Q: What is the target?

A: It is a predicted phosphoesterase or phosphohydrolase from Bacillota, possibly one domain of a larger protein.

Q: The target's sequence is: MNYYISDLHLFHENSIKFDERPFDSLDEMHETIKKRWNSKITNGDRVFILGDISYRGKNEDLIAYISTLKGQKILVKGNHDDVSDYRYHQLFAEICDYKEIHDSANGKSYNLVLSHYPIFSWKRMGKGFFLLYGHTHDSNEDAYYQSCLMKMVESDCQHVYKTEVRAINVGCMKPWMNYEPRTLTELLSYSQ

The starting binder, a 63-residue minibinder, is: MLSEELAEINLRIVREQWRELAEEAKTMGEDNPEYQFRYRRLKMFERFFEEELAAVRRAKAAQ

Where do they meet?

A: The binder's two helices lie against target loops that include Y117 to W122 and H135, and a helical stretch from E141 to D156. All structures and rankings here are computed, reflecting predicted interface quality without experimental support. Each mutant is compared with the reference, the best design up to that point.

Q: Take the binder substitutions L to A at position 6, F to T at position 48 and F to A at position 49. What happens?

A: L6 rests on the target's P118 and E141, F48 on F120, C148 and M152, and F49 on F120. The mutant ranks lower. A6 only grazes the target, T48 loses C148, and A49 has no stable contact. Shrinking these side chains together probably leaves the interface underfilled.

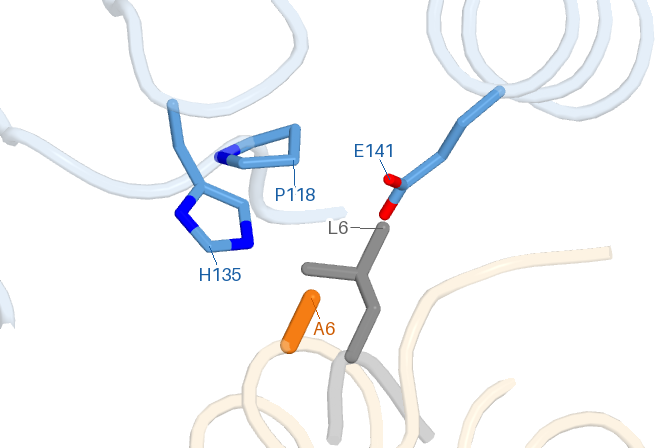
L to A at position 6 near target P118, H135 and E141, with the old side chain gray, the new one orange and target residues blue. Only one of the repeated predictions is pictured each time, with dashes for its possible hydrogen bonds; only those that persist from model to model count as bonds in the text.

Q: What about S to N at position 3 and E to W at position 52?

A: S3 hydrogen-bonds to the target's E141 through both backbone and side chain, while E52 hydrogen-bonds to and lies against Y144. This pair is far inferior by the score. No reliable binding pose emerges, so disruption of those polar contacts is only a plausible explanation.

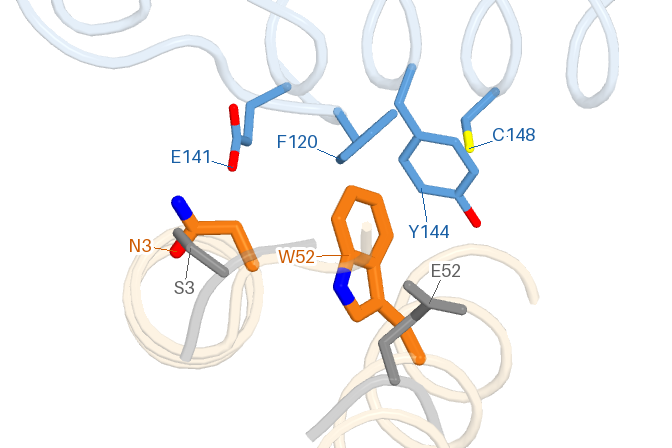
E to W at position 52 and S to N at position 3, with target F120, E141, Y144 and C148.

Q: And E to P at position 5 with F to Y at position 49?

A: E5, in the first helix, hydrogen-bonds to the target's H135, and F49 sits against F120. The mutant ranks much lower. P5 makes no lasting contact, while Y49 still meets F120. Proline removes the hydrogen-bonding side chain and may distort the helix, though the added tyrosine hydroxyl could also contribute.

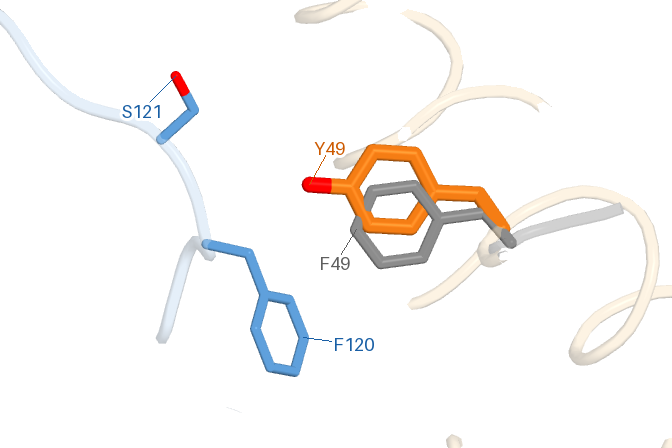
F to Y at position 49, with target F120 and S121.

Q: Suppose we make S to R at position 3 and I to H at position 13?

A: S3 bonds to the target's E141, and I13 lies on I119. The result is far inferior by the score, and its placement is uncertain. Arginine might seem suited to a glutamate, but may not fit where serine does. Histidine is also a more polar partner for I119.

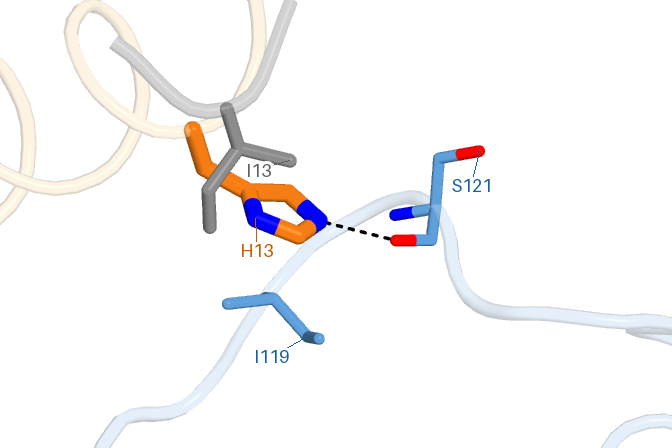
I to H at position 13, with target I119 and S121.

Q: How about Q to R at position 17, F to V at position 48 and E to V at position 52?

A: Q17 hydrogen-bonds to the target's S121, F48 covers F120, C148 and M152, and E52 engages Y144. Together these rank far lower. R17 bonds to the S121 backbone, but neither valine holds a contact. They seem too short to reach the target helix.

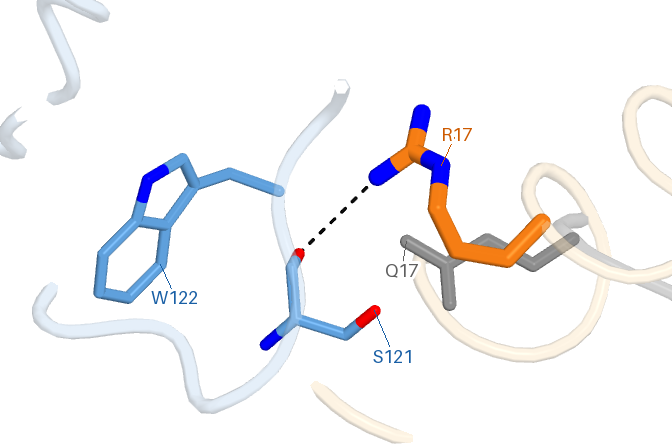
Q to R at position 17, with target S121 and W122.

Q: What follows from S to D at position 3, F to Y at position 37 and R to L at position 41?

A: S3 pairs with the target's E141, F37 touches D156 and V160, and R41 lies against and hydrogen-bonds to Y161. By the score, this mutant is greatly inferior. Its pose cannot be trusted. Aspartate could repel E141, and leucine lacks arginine's hydrogen-bonding groups, but their effects cannot be separated.

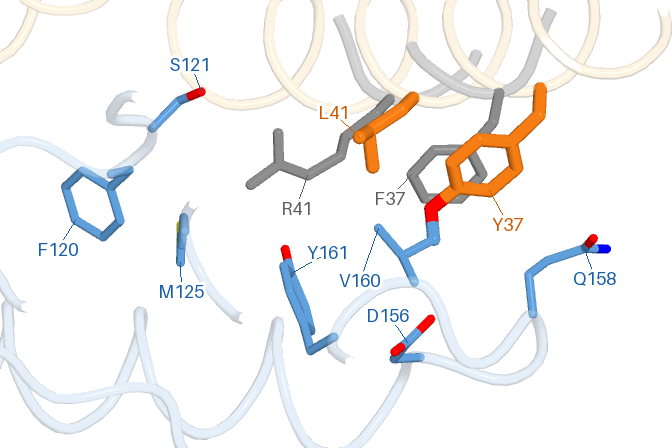
F to Y at position 37 and R to L at position 41, with target residues including D156, V160 and Y161.

Q: Consider M to T at position 1, Q to K at position 17 and F to R at position 37.

A: M1 brushes the target's Y144, Q17 bonds to S121, and F37 meets D156 and V160. The combination ranks much lower. T1 still brushes Y144, K17 only skims S121, and R37 shifts to Q158. The binder's F45 also leaves S121, so poorer contact around that serine may be the cost.

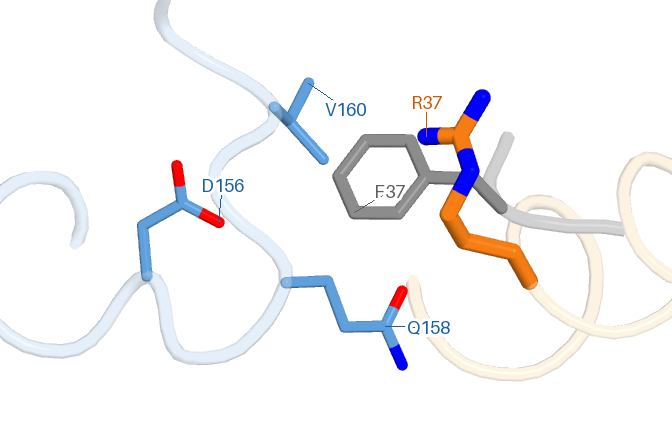
F to R at position 37, with target D156, Q158 and V160.

Q: What about E to R at position 30 and F to L at position 49?

A: E30 sits in the loop between the binder's helices without a regular target partner, and F49 touches the target's F120. This mutant ranks higher and becomes the reference. R30 stays off the target, L49 keeps F120, and the binder's F45 now reaches F120 too, although R41 loses its bond to Y161. Leucine may let the neighbors fit better, but the charge reversal could also matter.

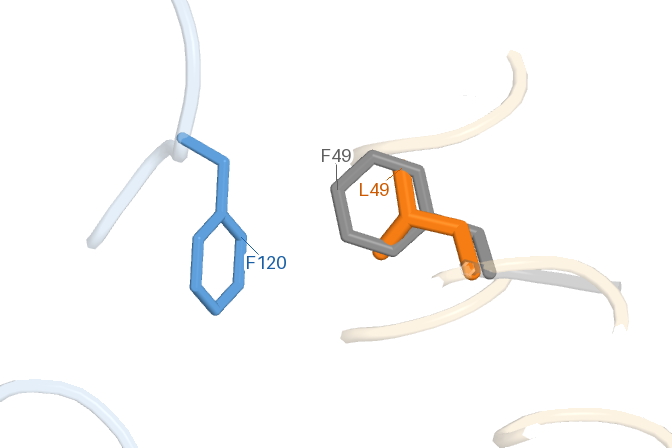
F to L at position 49, with target F120.

Q: And E to K at position 8, E to D at position 34 and E to S at position 51?

A: Of these, only E34 steadily engages the target, through a salt bridge with K127. The ranking is about level, so the reference stays. D34 keeps the bridge, while K8 and S51 remain uninvolved. Either acid appears able to reach the flexible lysine.

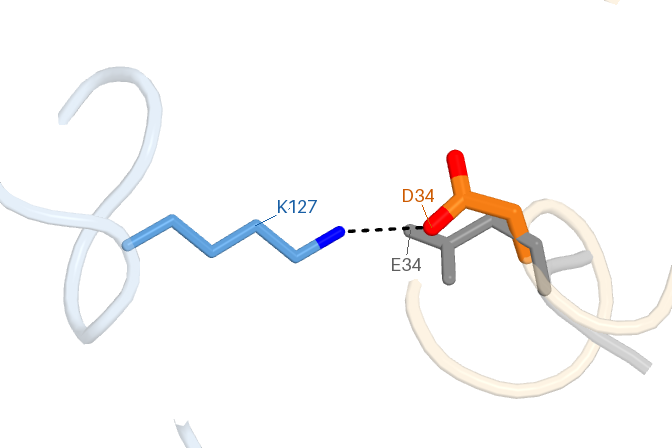
E to D at position 34, with target K127.

Q: What if W to L at position 18 accompanies E to D at position 34 and E to S at position 51?

A: W18 and E51 have no regular target contacts, and E34 pairs with the target's K127. The mutant is superior by the score, and all three substitutions carry forward. D34 retains the bridge, and L18 and S51 stay off the target. Comparison with the previous mutant points toward L18, unless K8 masks a benefit there. The contacts do not explain the gain.

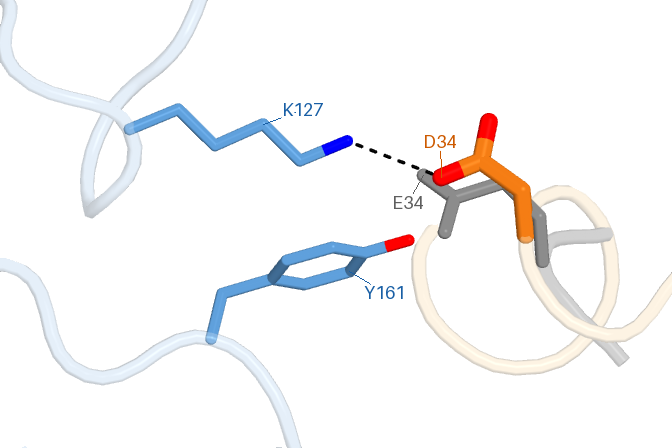
E to D at position 34, with target K127 and Y161.

Q: How do N to L at position 10 and F to W at position 48 fare?

A: N10 hydrogen-bonds to the target backbone at P118 and F120 and touches I119 and F120. F48 lies across F120, C148 and M152. The pair ranks far below the reference. L10 keeps the packing but cannot form those bonds. W48 adds Y144, while the binder's L2 loses F120 and E5 loses H135. Buried backbone groups left without partners, or crowding by tryptophan, could explain this.

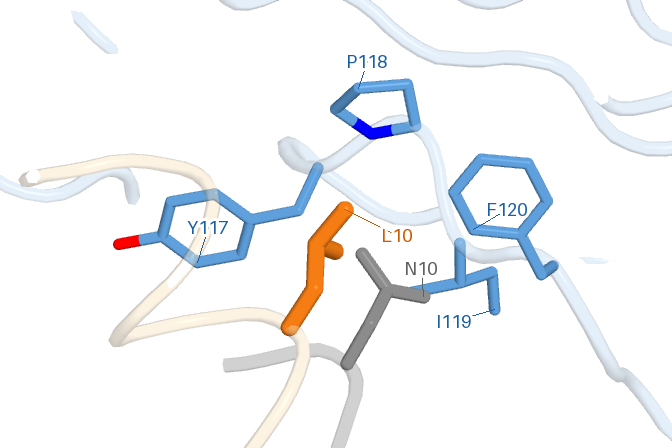
N to L at position 10, with target Y117, P118, I119 and F120.

Q: What about L to Q at position 6 and L to F at position 49?

A: L6 now nestles among the target's Y117, P118, H135 and E141, and L49 meets F120. This is far inferior by the score, with no dependable pose. Since the starting design docks with F49, suspicion falls mainly on putting polar glutamine where leucine packs.

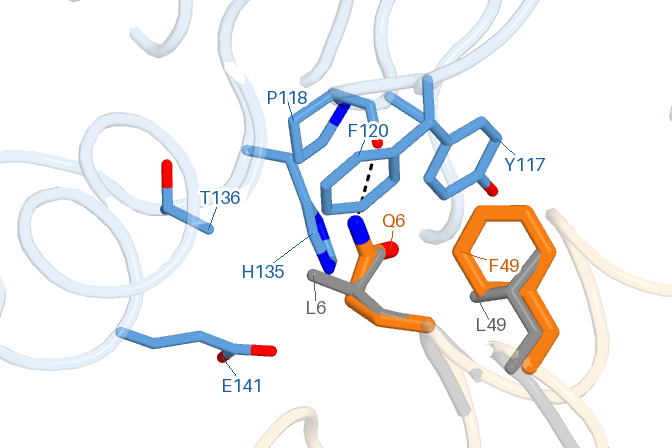
L to Q at position 6 and L to F at position 49, with target residues including Y117, P118, F120 and H135.

Q: And D to E at position 34 with F to A at position 37?

A: D34 pairs with the target's K127, and F37 now rests on H159. The ranking hardly moves, leaving the reference in place. E34 keeps the salt bridge, while A37 loses steady contact. The ring at this edge of the interface apparently contributes little.

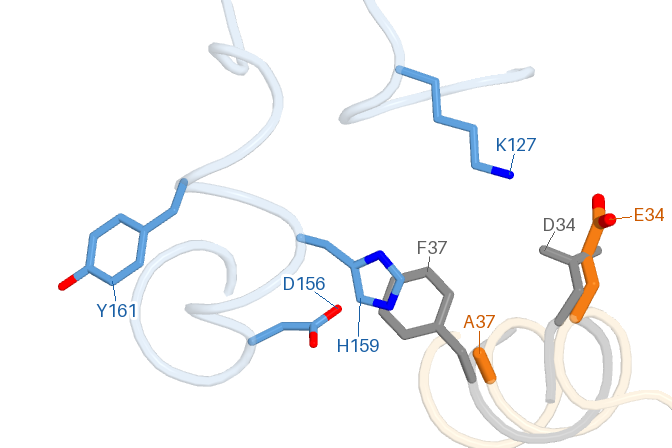
F to A at position 37 and D to E at position 34, with target K127, D156, H159 and Y161.

Q: Take I to W at position 13 and R to L at position 40.

A: I13 touches the target's I119, and R40 forms a salt bridge with D156. The mutant ranks lower. W13 keeps I119, reaches Y98 and bonds to the S121 backbone, but L40 loses the bridge. The binder's Q17 loses its own bond to that backbone, and E5 and L6 leave H135. Tryptophan may displace the first helix, or the missing bridge may outweigh its gains.

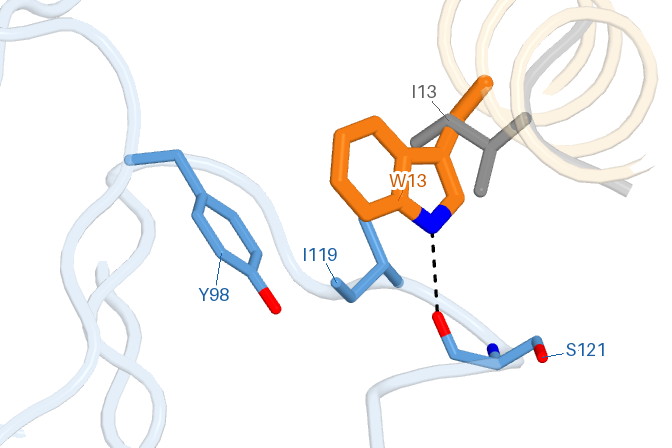
I to W at position 13, with target Y98, I119 and S121.

Q: What happens with L to Y at position 2 and Q to Y at position 17?

A: L2 lies against the target's F120 and Y144, and Q17 bonds to both the backbone and side chain of S121. By the score, the result is much inferior. No credible pose is predicted. Tyrosine probably cannot reproduce glutamine's bonding, and a ring at position 2 may add crowding.

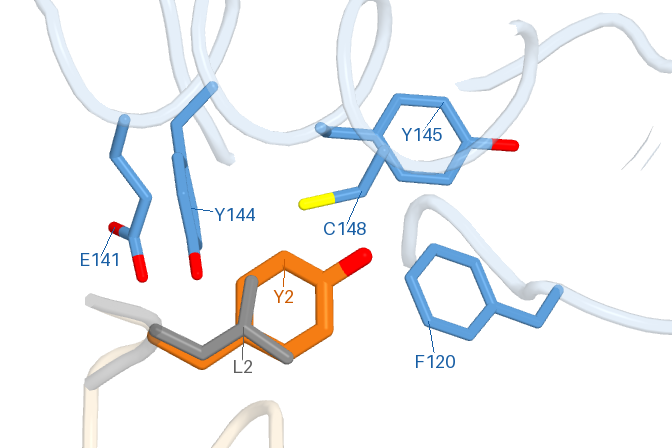
L to Y at position 2, with target F120, E141, Y144, Y145 and C148.

Q: How about S to N at position 3 and L to E at position 6?

A: Both original residues meet the target's E141, and L6 also touches Y117, P118 and H135. This mutant ranks far lower. N3 scarcely reaches E141, and E6 packs only against H135 while bringing its negative charge close to E141. The binder's E5 also loses its H135 bond. Repulsion likely compounds the lost hydrogen bonds and packing.

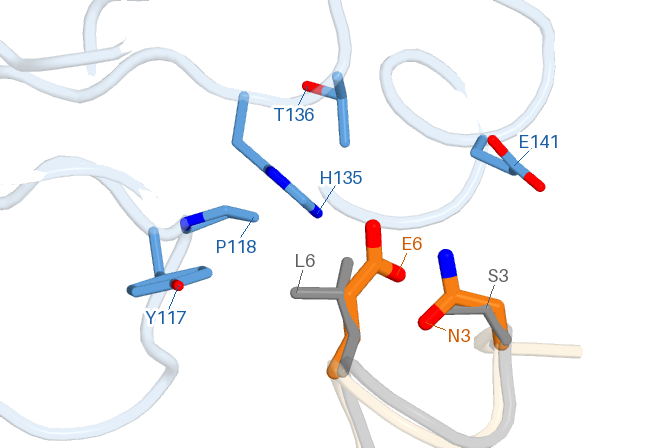
L to E at position 6 and S to N at position 3, with target Y117, P118, H135, T136 and E141.

Q: And D to E at position 31 with F to A at position 37?

A: D31 is a loop residue without a stable target contact, and F37 touches the target's H159. The two designs rank about equally, so the reference stands. E31 remains uninvolved, A37 just brushes V160, and the binder's R41 settles against Y161. Again, the ring seems dispensable.

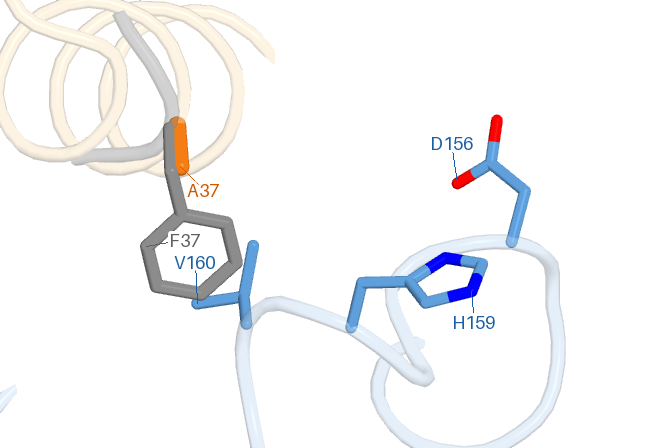
F to A at position 37, with target D156, H159 and V160.

Q: What about L to Y at position 2 and L to A at position 49?

A: Both leucines touch the target's F120, and L2 also meets Y144. The mutant is inferior by the score. Y2 extends to E141, Y145 and C148, and A49 still touches F120. However, the binder's E5 and L6 lose H135, and M44 loses M152. The larger ring and smaller alanine may shift the helices, trading away established contacts.

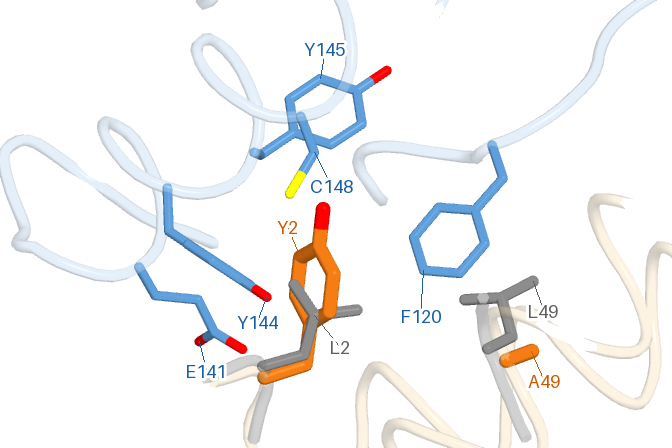
L to Y at position 2 and L to A at position 49, with target F120, E141, Y144, Y145 and C148.

Q: Which design is best overall?

A: It combines W to L at position 18, E to R at position 30, E to D at position 34, F to L at position 49 and E to S at position 51. It ranks far higher than the start, with a confidently predicted interface.

Its sequence is: MLSEELAEINLRIVREQLRELAEEAKTMGRDNPDYQFRYRRLKMFERFLESELAAVRRAKAAQ

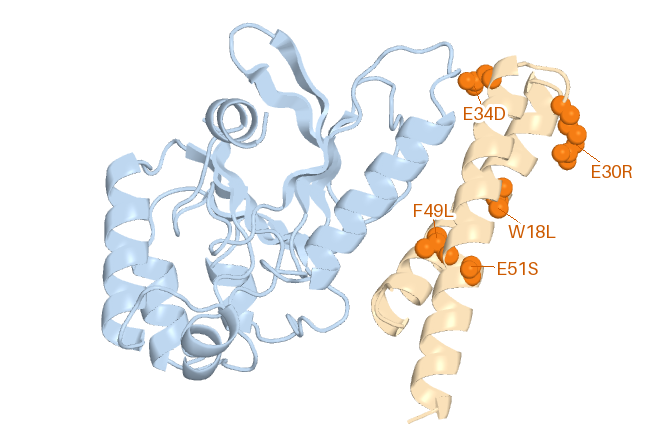
The final complex, with the target pale blue, the binder pale orange and side chains that differ from the start as orange spheres.

Q: What does this target want from a binder?

A: The predictions favor well-fitted hydrophobic side chains: binder L2, F45, F48 and L49 around the target's F120, and L6, I9 and I13 along Y117 to I119. They also favor precise polar partners: binder S3 for E141, E5 for H135, N10 for the loop backbone, Q17 for S121 and E52 for Y144. At the edge, either acid at position 34 pairs with the target's K127, and binder R40 and R41 meet D156, while position 37 tolerates alanine.

Since the substitutions come in groups, individual contributions remain uncertain. Overall, the predictions argue against shrinking F48, putting polar residues at position 6, placing acids beside the target's E141, replacing the hydrogen-bonding residues, or adding bulky rings merely to touch more of the target.